User: What is the target, and where does the nanobody sit on it?

Target: MADPENIARFKDMAGRLLGALYATHPESQFADASLIFGDDEPSGADQNLFDDTVGYLVENGYLTAIPPQDIRLNDRSFDVLQKPNPITPQESIGSSLATWAADTTSEIGRGVAAQAAGAALSLLYSVIKSGS

Starting nanobody: QVQLVESGGGLVQAGGSLRLSCTASGRTSDIFFMAWFRQAPGKEREFLATVWWRTGLTYYMDSVKGRFTISRDKGKNTVYLQMDSLKPEDTAVYYCTAGLRGEGRPYYWGQGTQVTVSS

In silico complex, binder last:
Amino acid sequence: MADPENIARFKDMAGRLLGALYATHPESQFADASLIFGDDEPSGADQNLFDDTVGYLVENGYLTAIPPQDIRLNDRSFDVLQKPNPITPQESIGSSLATWAADTTSEIGRGVAAQAAGAALSLLYSVIKSGS
Amino acid sequence: QVQLVESGGGLVQAGGSLRLSCTASGRTSDIFFMAWFRQAPGKEREFLATVWWRTGLTYYMDSVKGRFTISRDKGKNTVYLQMDSLKPEDTAVYYCTAGLRGEGRPYYWGQGTQVTVSS
Repeated sequence: MADPENIARFKDMAGRLLGALYATHPESQFADASLIFGDDEPSGADQNLFDDTVGYLVENGYLTAIPPQDIRLNDRSFDVLQKPNPITPQESIGSSLATWAADTTSEIGRGVAAQAAGAALSLLYSVIKSGS
Repeated sequence: QVQLVESGGGLVQAGGSLRLSCTASGRTSDIFFMAWFRQAPGKEREFLATVWWRTGLTYYMDSVKGRFTISRDKGKNTVYLQMDSLKPEDTAVYYCTAGLRGEGRPYYWGQGTQVTVSS
């Protein structure tokens, strides 16, 4: 079953974020949409999705907020993203997302990595809840 | 460009409260976050609290968490800092700051407003 469009768009954005942050970890990044869109100006909908996705990931324990406006992977997310990619075990999940995020030209919500980002988020959620 | 004007500072007894305001003008449609910092005499400027403009997500330094509350009114382009249970150690110049989308660092600063907490 394919995800509804809103979930696919969220997972796509989350995957791009996780990949970009993994590629620069442990350096914190200014939480601006240019992390994803570079010099390109996002649509209003994509800008809103970026803001909402970062907010969700911080609020739910996937990212650390570094005041005033930086973000970074927290330790648990970094650990999960270092796990081997089950399809290409020579790469970590994080390396696969970073490569995909850097190379993708697809519109938000249409990229292949939306499924991989969903799997990574599910793993992160289970780890965060089990460590409570 | 954005201009920031703080208000609400003053002299208050320990245990008292103050509410600071900071109003933005200019390119306010691009505001990404607003935040409060303070600087006590002889000390470096320190971060206190931030609010994300669209989502309302907030962060606080541990030293003020539970005593200070940041909030915003998007319609007025204004951020507030409610400061309760004030201590003499809170005496400082309080600065408002704002960041605009796509501009990165540095961000814009107000002129500051003095808060003095007497024992």

Advisor: It is a DUF2513 domain-containing protein from Alphaproteobacteria. The site spans a loop around the target's Phe30, a helical stretch from Gln47 to Glu59, and the strands and loop from Ala65 to Ile71. All structures and binding outcomes here are computed predictions, with no assay behind them. Numbering runs sequentially along each chain, not by an antibody scheme.

User: The first candidate changes the binder's Phe33 to Tyr and Arg54 to Thr. What happens?

Advisor: Phe33, in CDR1, rests against the target's Phe30 and Gln69. Arg54, in CDR2, touches the target's Asp51, hydrogen-bonds to Asn48 and forms a salt bridge with Asp52. Predicted binding is much weaker than for the starting design, our incumbent, and no reliable pose emerges. The added hydroxyl or the lost charge could be responsible.

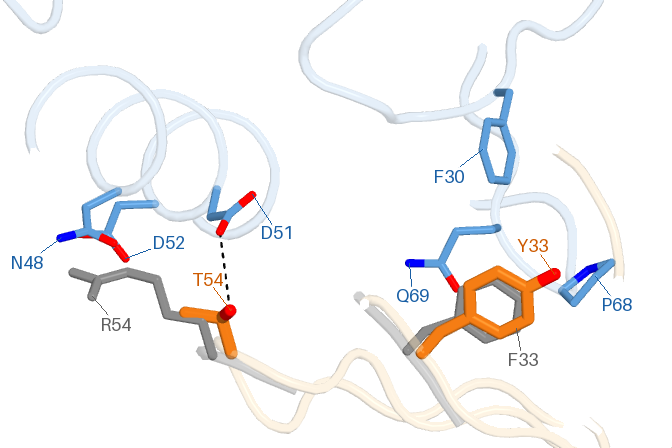
Phe33 to Tyr and Arg54 to Thr, with old side chains gray, new ones orange, and target residues including Phe30, Asp52 and Gln69 blue. In every panel, a dashed line is a polar contact in that particular model; some don't hold up in repeat predictions, and the text doesn't count them.

User: What about Arg101 to Ala?

Advisor: This CDR3 arginine lies against the target's Gln47 and pairs with Asp51. The mutation leaves predicted binding far weaker and the placement uncertain. Alanine probably lacks both the reach and the charge for this polar patch.

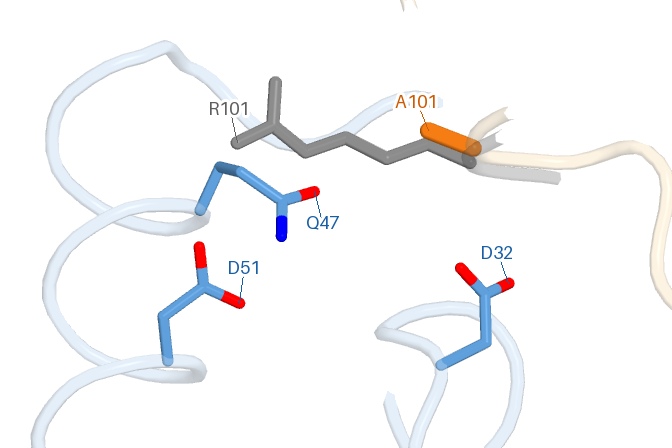
Arg101 to Ala, with the target's Asp32, Gln47 and Asp51.

User: And Phe33 to Val alone?

Advisor: It replaces the ring that meets the target's Phe30 and Gln69. Predicted binding falls sharply, with no dependable pose. A short, branched side chain likely cannot cover the same surface.

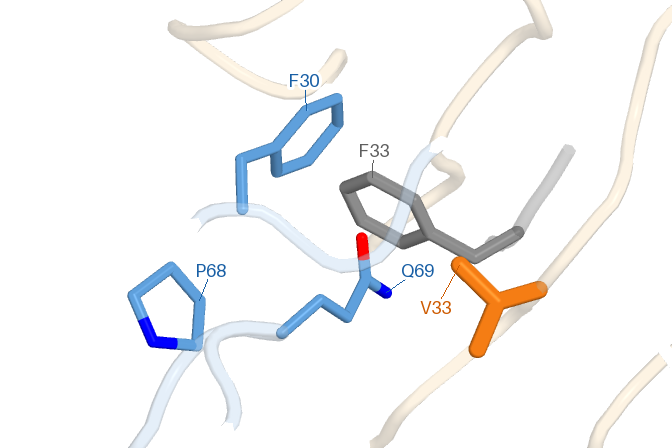
Phe33 to Val, near the target's Phe30, Pro68 and Gln69.

User: How do Phe32 to Tyr and Trp52 to Tyr fare together?

Advisor: Phe32, in CDR1, contacts the target's Phe30, Ala31, Asp32 and Gln69, while Trp52, in CDR2, contacts its Val54 and Gln69. The pair gives much weaker predicted binding and an unresolved pose. Keeping both positions aromatic is not enough, though neither mutation can be singled out.

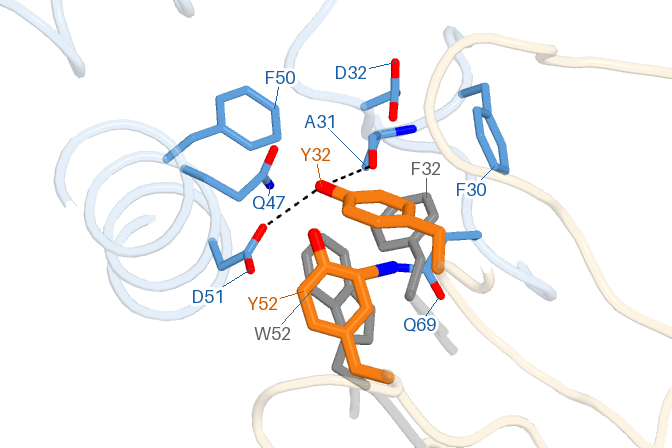
Phe32 to Tyr and Trp52 to Tyr, with target residues including Phe30, Asp32 and Gln69.

User: What does Arg105 to Phe do?

Advisor: Arg105, in CDR3, lies along the target's Phe30 and forms a salt bridge with Asp70. Binding is predicted to be far weaker, and the nanobody has no clear placement. A ring could in principle stack with Phe30, but it cannot replace the charge pairing, which may explain the loss.

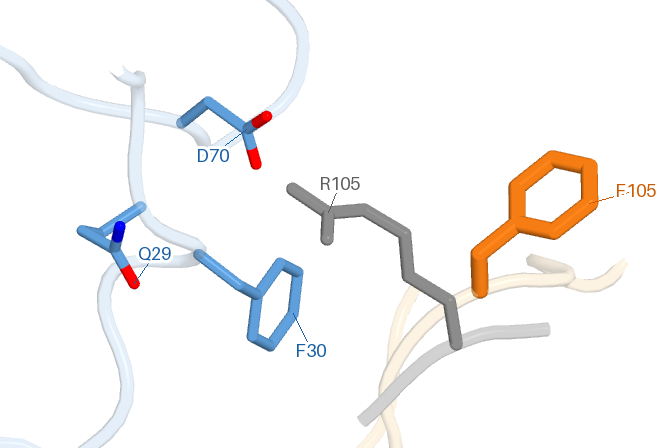
Arg105 to Phe, beside the target's Gln29, Phe30 and Asp70.

User: And Arg105 to Tyr?

Advisor: The same contacts with the target's Phe30 and Asp70 are at stake. Predicted binding is again much weaker, without a trustworthy pose. A hydroxyl is apparently no substitute for arginine's positive charge and flexible reach.

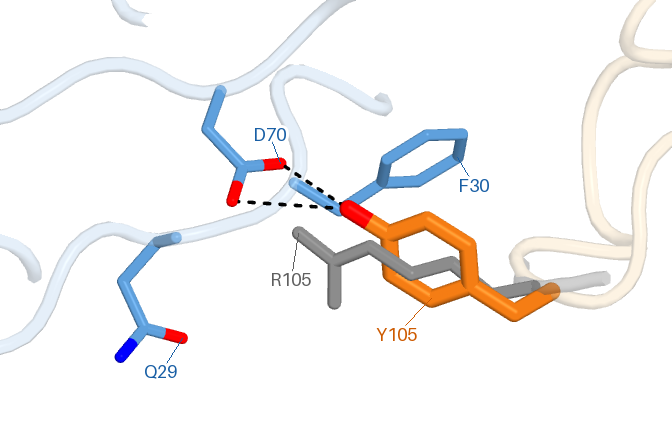
Arg105 to Tyr, beside the target's Gln29, Phe30 and Asp70.

User: What comes of Arg54 to Gly?

Advisor: This removes the side chain that meets the target's Asn48, Asp51 and Asp52. Weaker predicted binding follows, and the pose is uncertain. Glycine offers those polar groups no side-chain partner and may also loosen the loop.

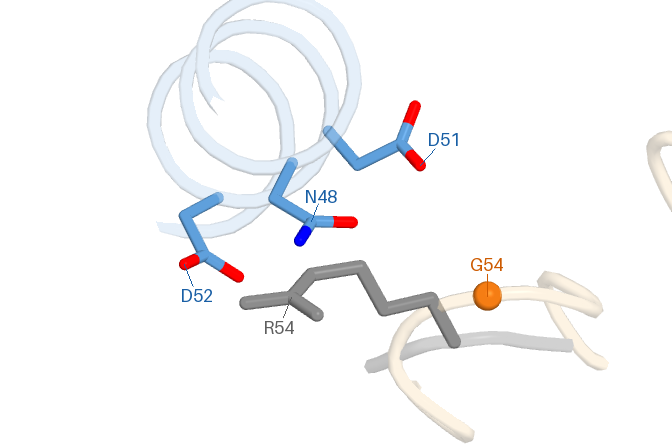
Arg54 to Gly, facing the target's Asn48, Asp51 and Asp52.

User: Suppose Phe33 to Met is combined with Arg105 to Tyr?

Advisor: Both original residues touch the target's Phe30, with Phe33 also reaching Gln69 and Arg105 reaching Asp70. Predicted binding drops steeply, and no convincing pose is found. Tyr105 causes a large drop by itself, so this says little about methionine.

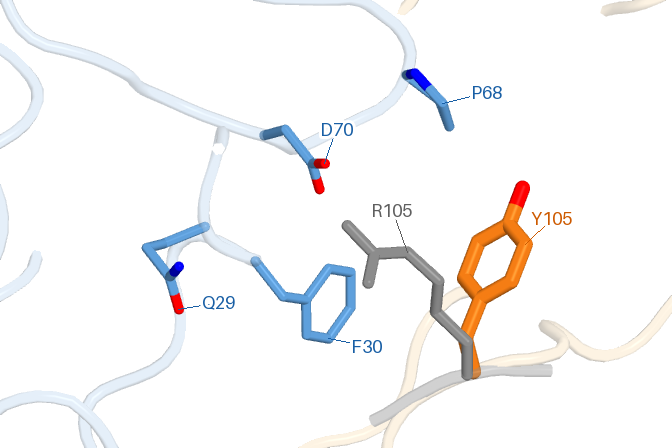
Arg105 to Tyr, overlaid on the earlier design's pose, with the target's Phe30, Pro68 and Asp70.

User: How about Leu57 to Ile?

Advisor: Leu57, in CDR2, sits against Val58 and Glu59 on the target's helix. Predicted binding is stronger, making this candidate the incumbent. Ile57 touches the target's Gly55 and Glu59, while the binder's Trp52 gains contact with the target's Val58 and Ala65 and a hydrogen bond to the Pro68 backbone. Branching closer to the backbone may let the neighboring tryptophan settle more snugly.

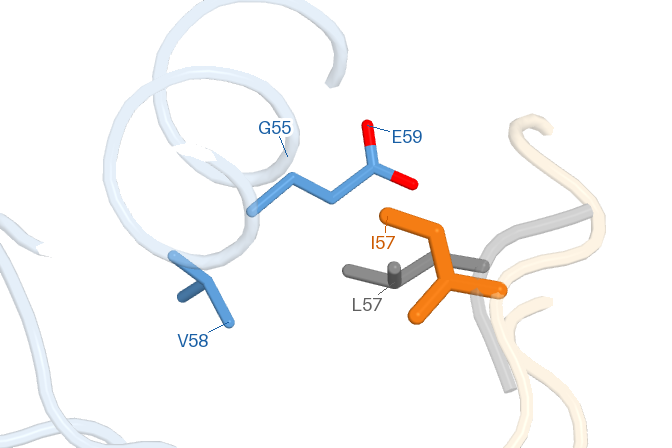
Leu57 to Ile, against the target's Gly55, Val58 and Glu59.

User: What happens with Tyr59 to Leu?

Advisor: In the incumbent, this CDR2 tyrosine touches the target's Ala65 and Pro67. The mutation strengthens predicted binding and is carried forward alongside Ile57. Leu59 has the same partners, so the contacts do not explain the gain. A smaller aliphatic group may simply suit this nonpolar patch.

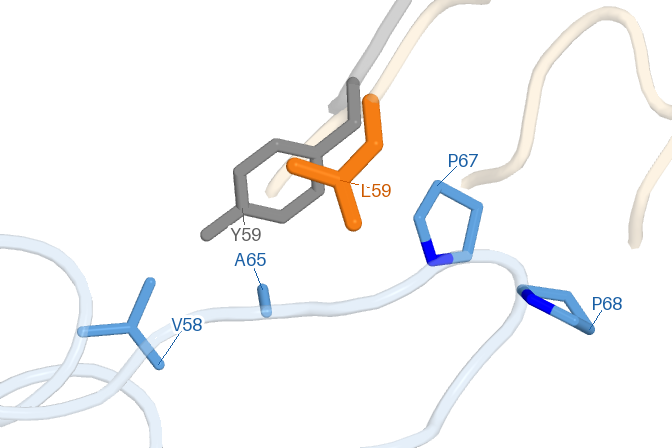
Tyr59 to Leu, with the target's Val58, Ala65, Pro67 and Pro68.

User: And Arg54 to His?

Advisor: Arg54 still hydrogen-bonds to the target's Asn48, touches Asp51 and pairs with Asp52. Predicted binding is essentially unchanged, so the incumbent keeps arginine. His54 stays against Asn48 and Asp51 and hydrogen-bonds to Asp52. Histidine is usually neutral, suggesting that engaging these residues matters more than a full positive charge.

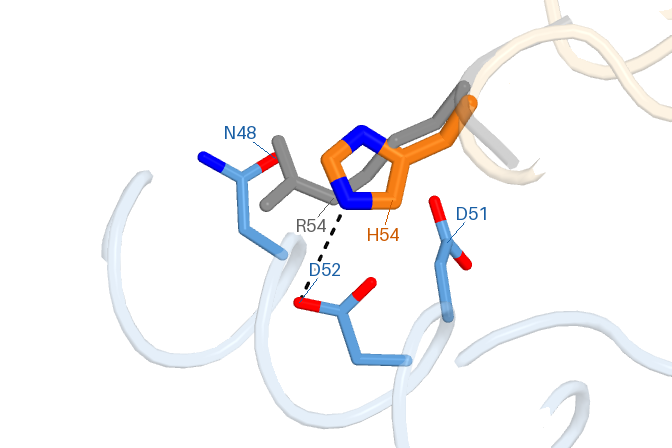
Arg54 to His, facing the target's Asn48, Asp51 and Asp52.

User: How does Phe33 to Val fare in the current incumbent?

Advisor: Phe33 now touches the target's Pro68 as well as Phe30 and Gln69. With valine, predicted binding is far weaker and the pose unreliable. The CDR2 mutations apparently do not make up for losing the ring.

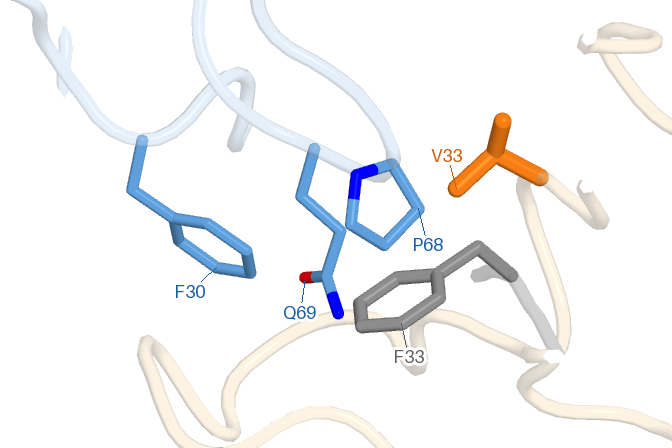
Phe33 to Val, with the target's Phe30, Pro68 and Gln69.

User: And Phe33 to Val together with Arg54 to Tyr?

Advisor: These alter both the contact with the target's Phe30, Pro68 and Gln69 and the one with Asn48, Asp51 and Asp52. The candidate shows much weaker predicted binding and no settled placement. Val33 alone could account for that, leaving the effect of Tyr54 unknown.

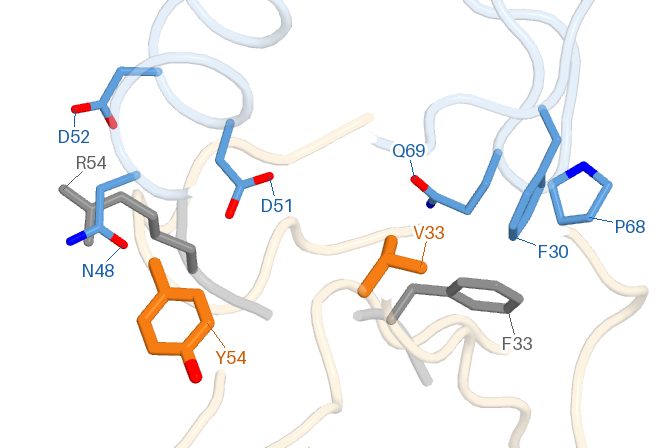
Phe33 to Val and Arg54 to Tyr, with target residues including Phe30, Asp52 and Gln69.

User: What about Arg54 to Ser with Arg105 to Asn?

Advisor: Arg54 pairs with the target's Asp52. Arg105 pairs with Asp70, touches Phe30 and now hydrogen-bonds to the Ser28 backbone. Predicted binding weakens greatly. Ser54 hydrogen-bonds to the target's Asp51, which the binder's Thr55 also comes to touch, but Asn105 has no consistent partner. Losing the salt bridges probably hurts, although each mutation's share is unclear.

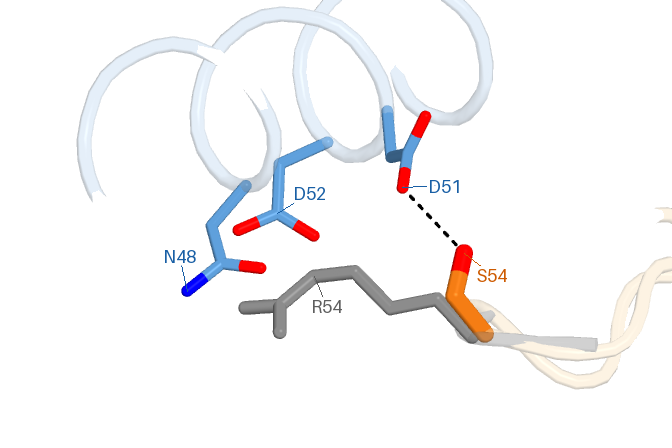
Arg54 to Ser, near the target's Asn48, Asp51 and Asp52.

User: And Arg54 to Asn by itself?

Advisor: The arginine's partners remain the target's Asn48, Asp51 and Asp52. Binding is predicted to be weaker. Asn54 hydrogen-bonds to Asp51 but loses Asn48 and Asp52. Histidine retains both, so polarity alone seems insufficient without the right reach and shape.

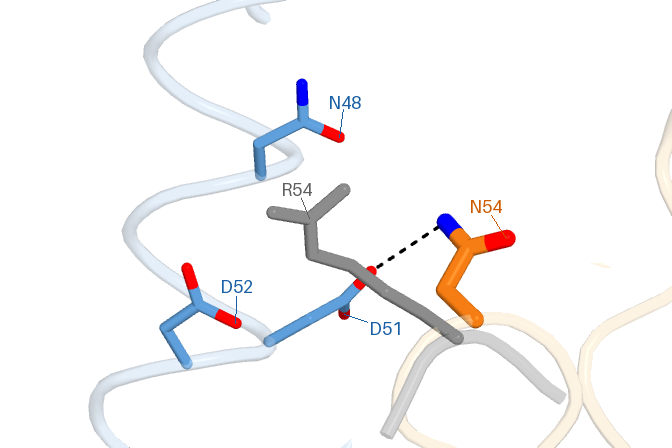
Arg54 to Asn, near the target's Asn48, Asp51 and Asp52.

User: What do Arg101 to Tyr and Gly104 to Trp do?

Advisor: In the incumbent, Arg101 lies against the target's Gln47, and Gly104, also in CDR3, only grazes the target's Phe30. Predicted binding comes out far weaker, with the pose in doubt. Losing arginine would fit the alanine result, but a bulky tryptophan could also distort the loop.

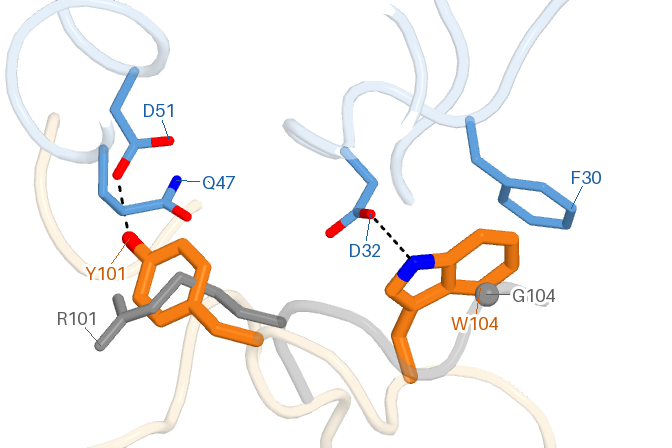
Arg101 to Tyr and Gly104 to Trp, with the target's Phe30, Asp32, Gln47 and Asp51.

User: How about Phe32 to Leu with Thr55 to Gln?

Advisor: Phe32 contacts the target's Phe30, Ala31, Asp32 and Gln69, while Thr55, in CDR2, just brushes Asp51 and Asp52. Together the mutations give stronger predicted binding, and the candidate becomes the incumbent. Leu32 keeps the target's Phe30 and Asp32, and Gln55 lies against Asp51 and hydrogen-bonds to its backbone.

Elsewhere, the binder's Ile57 gains the target's Val58, and Arg101 gains hydrogen bonds to Gln47 and Asn48. Arg54 loses its hydrogen bond to Asn48 and its contact with Asp51. Glutamine's reach or leucine's smaller size may allow a better fit along the helix, but neither can be credited separately.

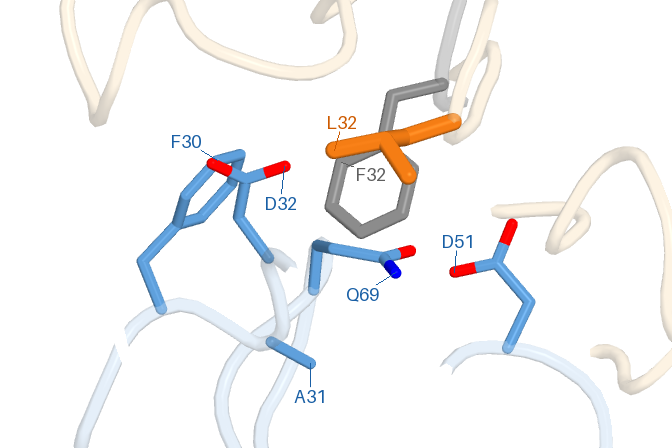
Phe32 to Leu, with target residues including Phe30, Ala31, Asp32 and Gln69.

User: Which design is best overall?

Advisor: That last candidate, which carries Phe32 to Leu, Thr55 to Gln, Leu57 to Ile and Tyr59 to Leu. Its predicted binding is far stronger than the starting design's, and its interface is modelled with confidence.

Final nanobody: QVQLVESGGGLVQAGGSLRLSCTASGRTSDILFMAWFRQAPGKEREFLATVWWRQGITLYMDSVKGRFTISRDKGKNTVYLQMDSLKPEDTAVYYCTAGLRGEGRPYYWGQGTQVTVSS

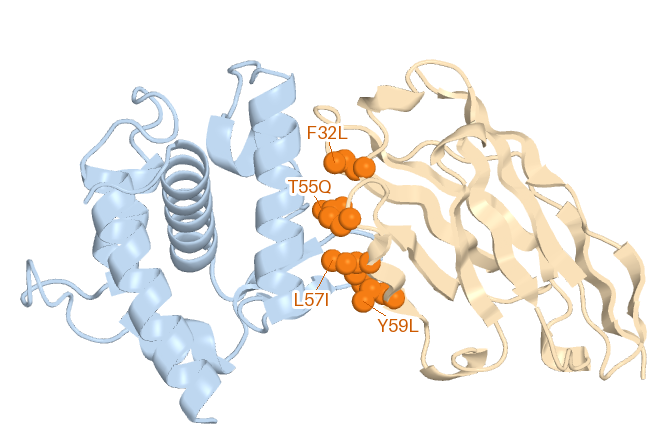
The final complex, with the target pale blue, the binder pale orange and the side chains that differ from the start as orange spheres.

User: So what does this target want from a binder?

Advisor: The predictions favor a largely hydrophobic center bordered by long polar side chains. In the center, they favor the binder's Phe33 against the target's Phe30, Pro68 and Gln69, with aliphatic Ile57 on the helix and Leu59 over Ala65 and Pro67. The binder's Trp52 spans the helix and the Pro68 loop, though it is never changed alone. Its Phe47, Thr50 and Tyr107 also meet Pro68 but are untested.

Around the border, they favor Arg101 by the target's Gln47, Asn48 and Asp51, Arg105 by Phe30 and Asp70, and arginine or histidine at binder position 54 to engage Asn48 and Asp52. The binder's Leu32 and Gln55 are supported only as a pair.

The changes to avoid, on these predictions, are shrinking Phe33 to valine, cutting Arg101 back to alanine, swapping Arg105 for an uncharged aromatic ring, and putting glycine or asparagine at position 54.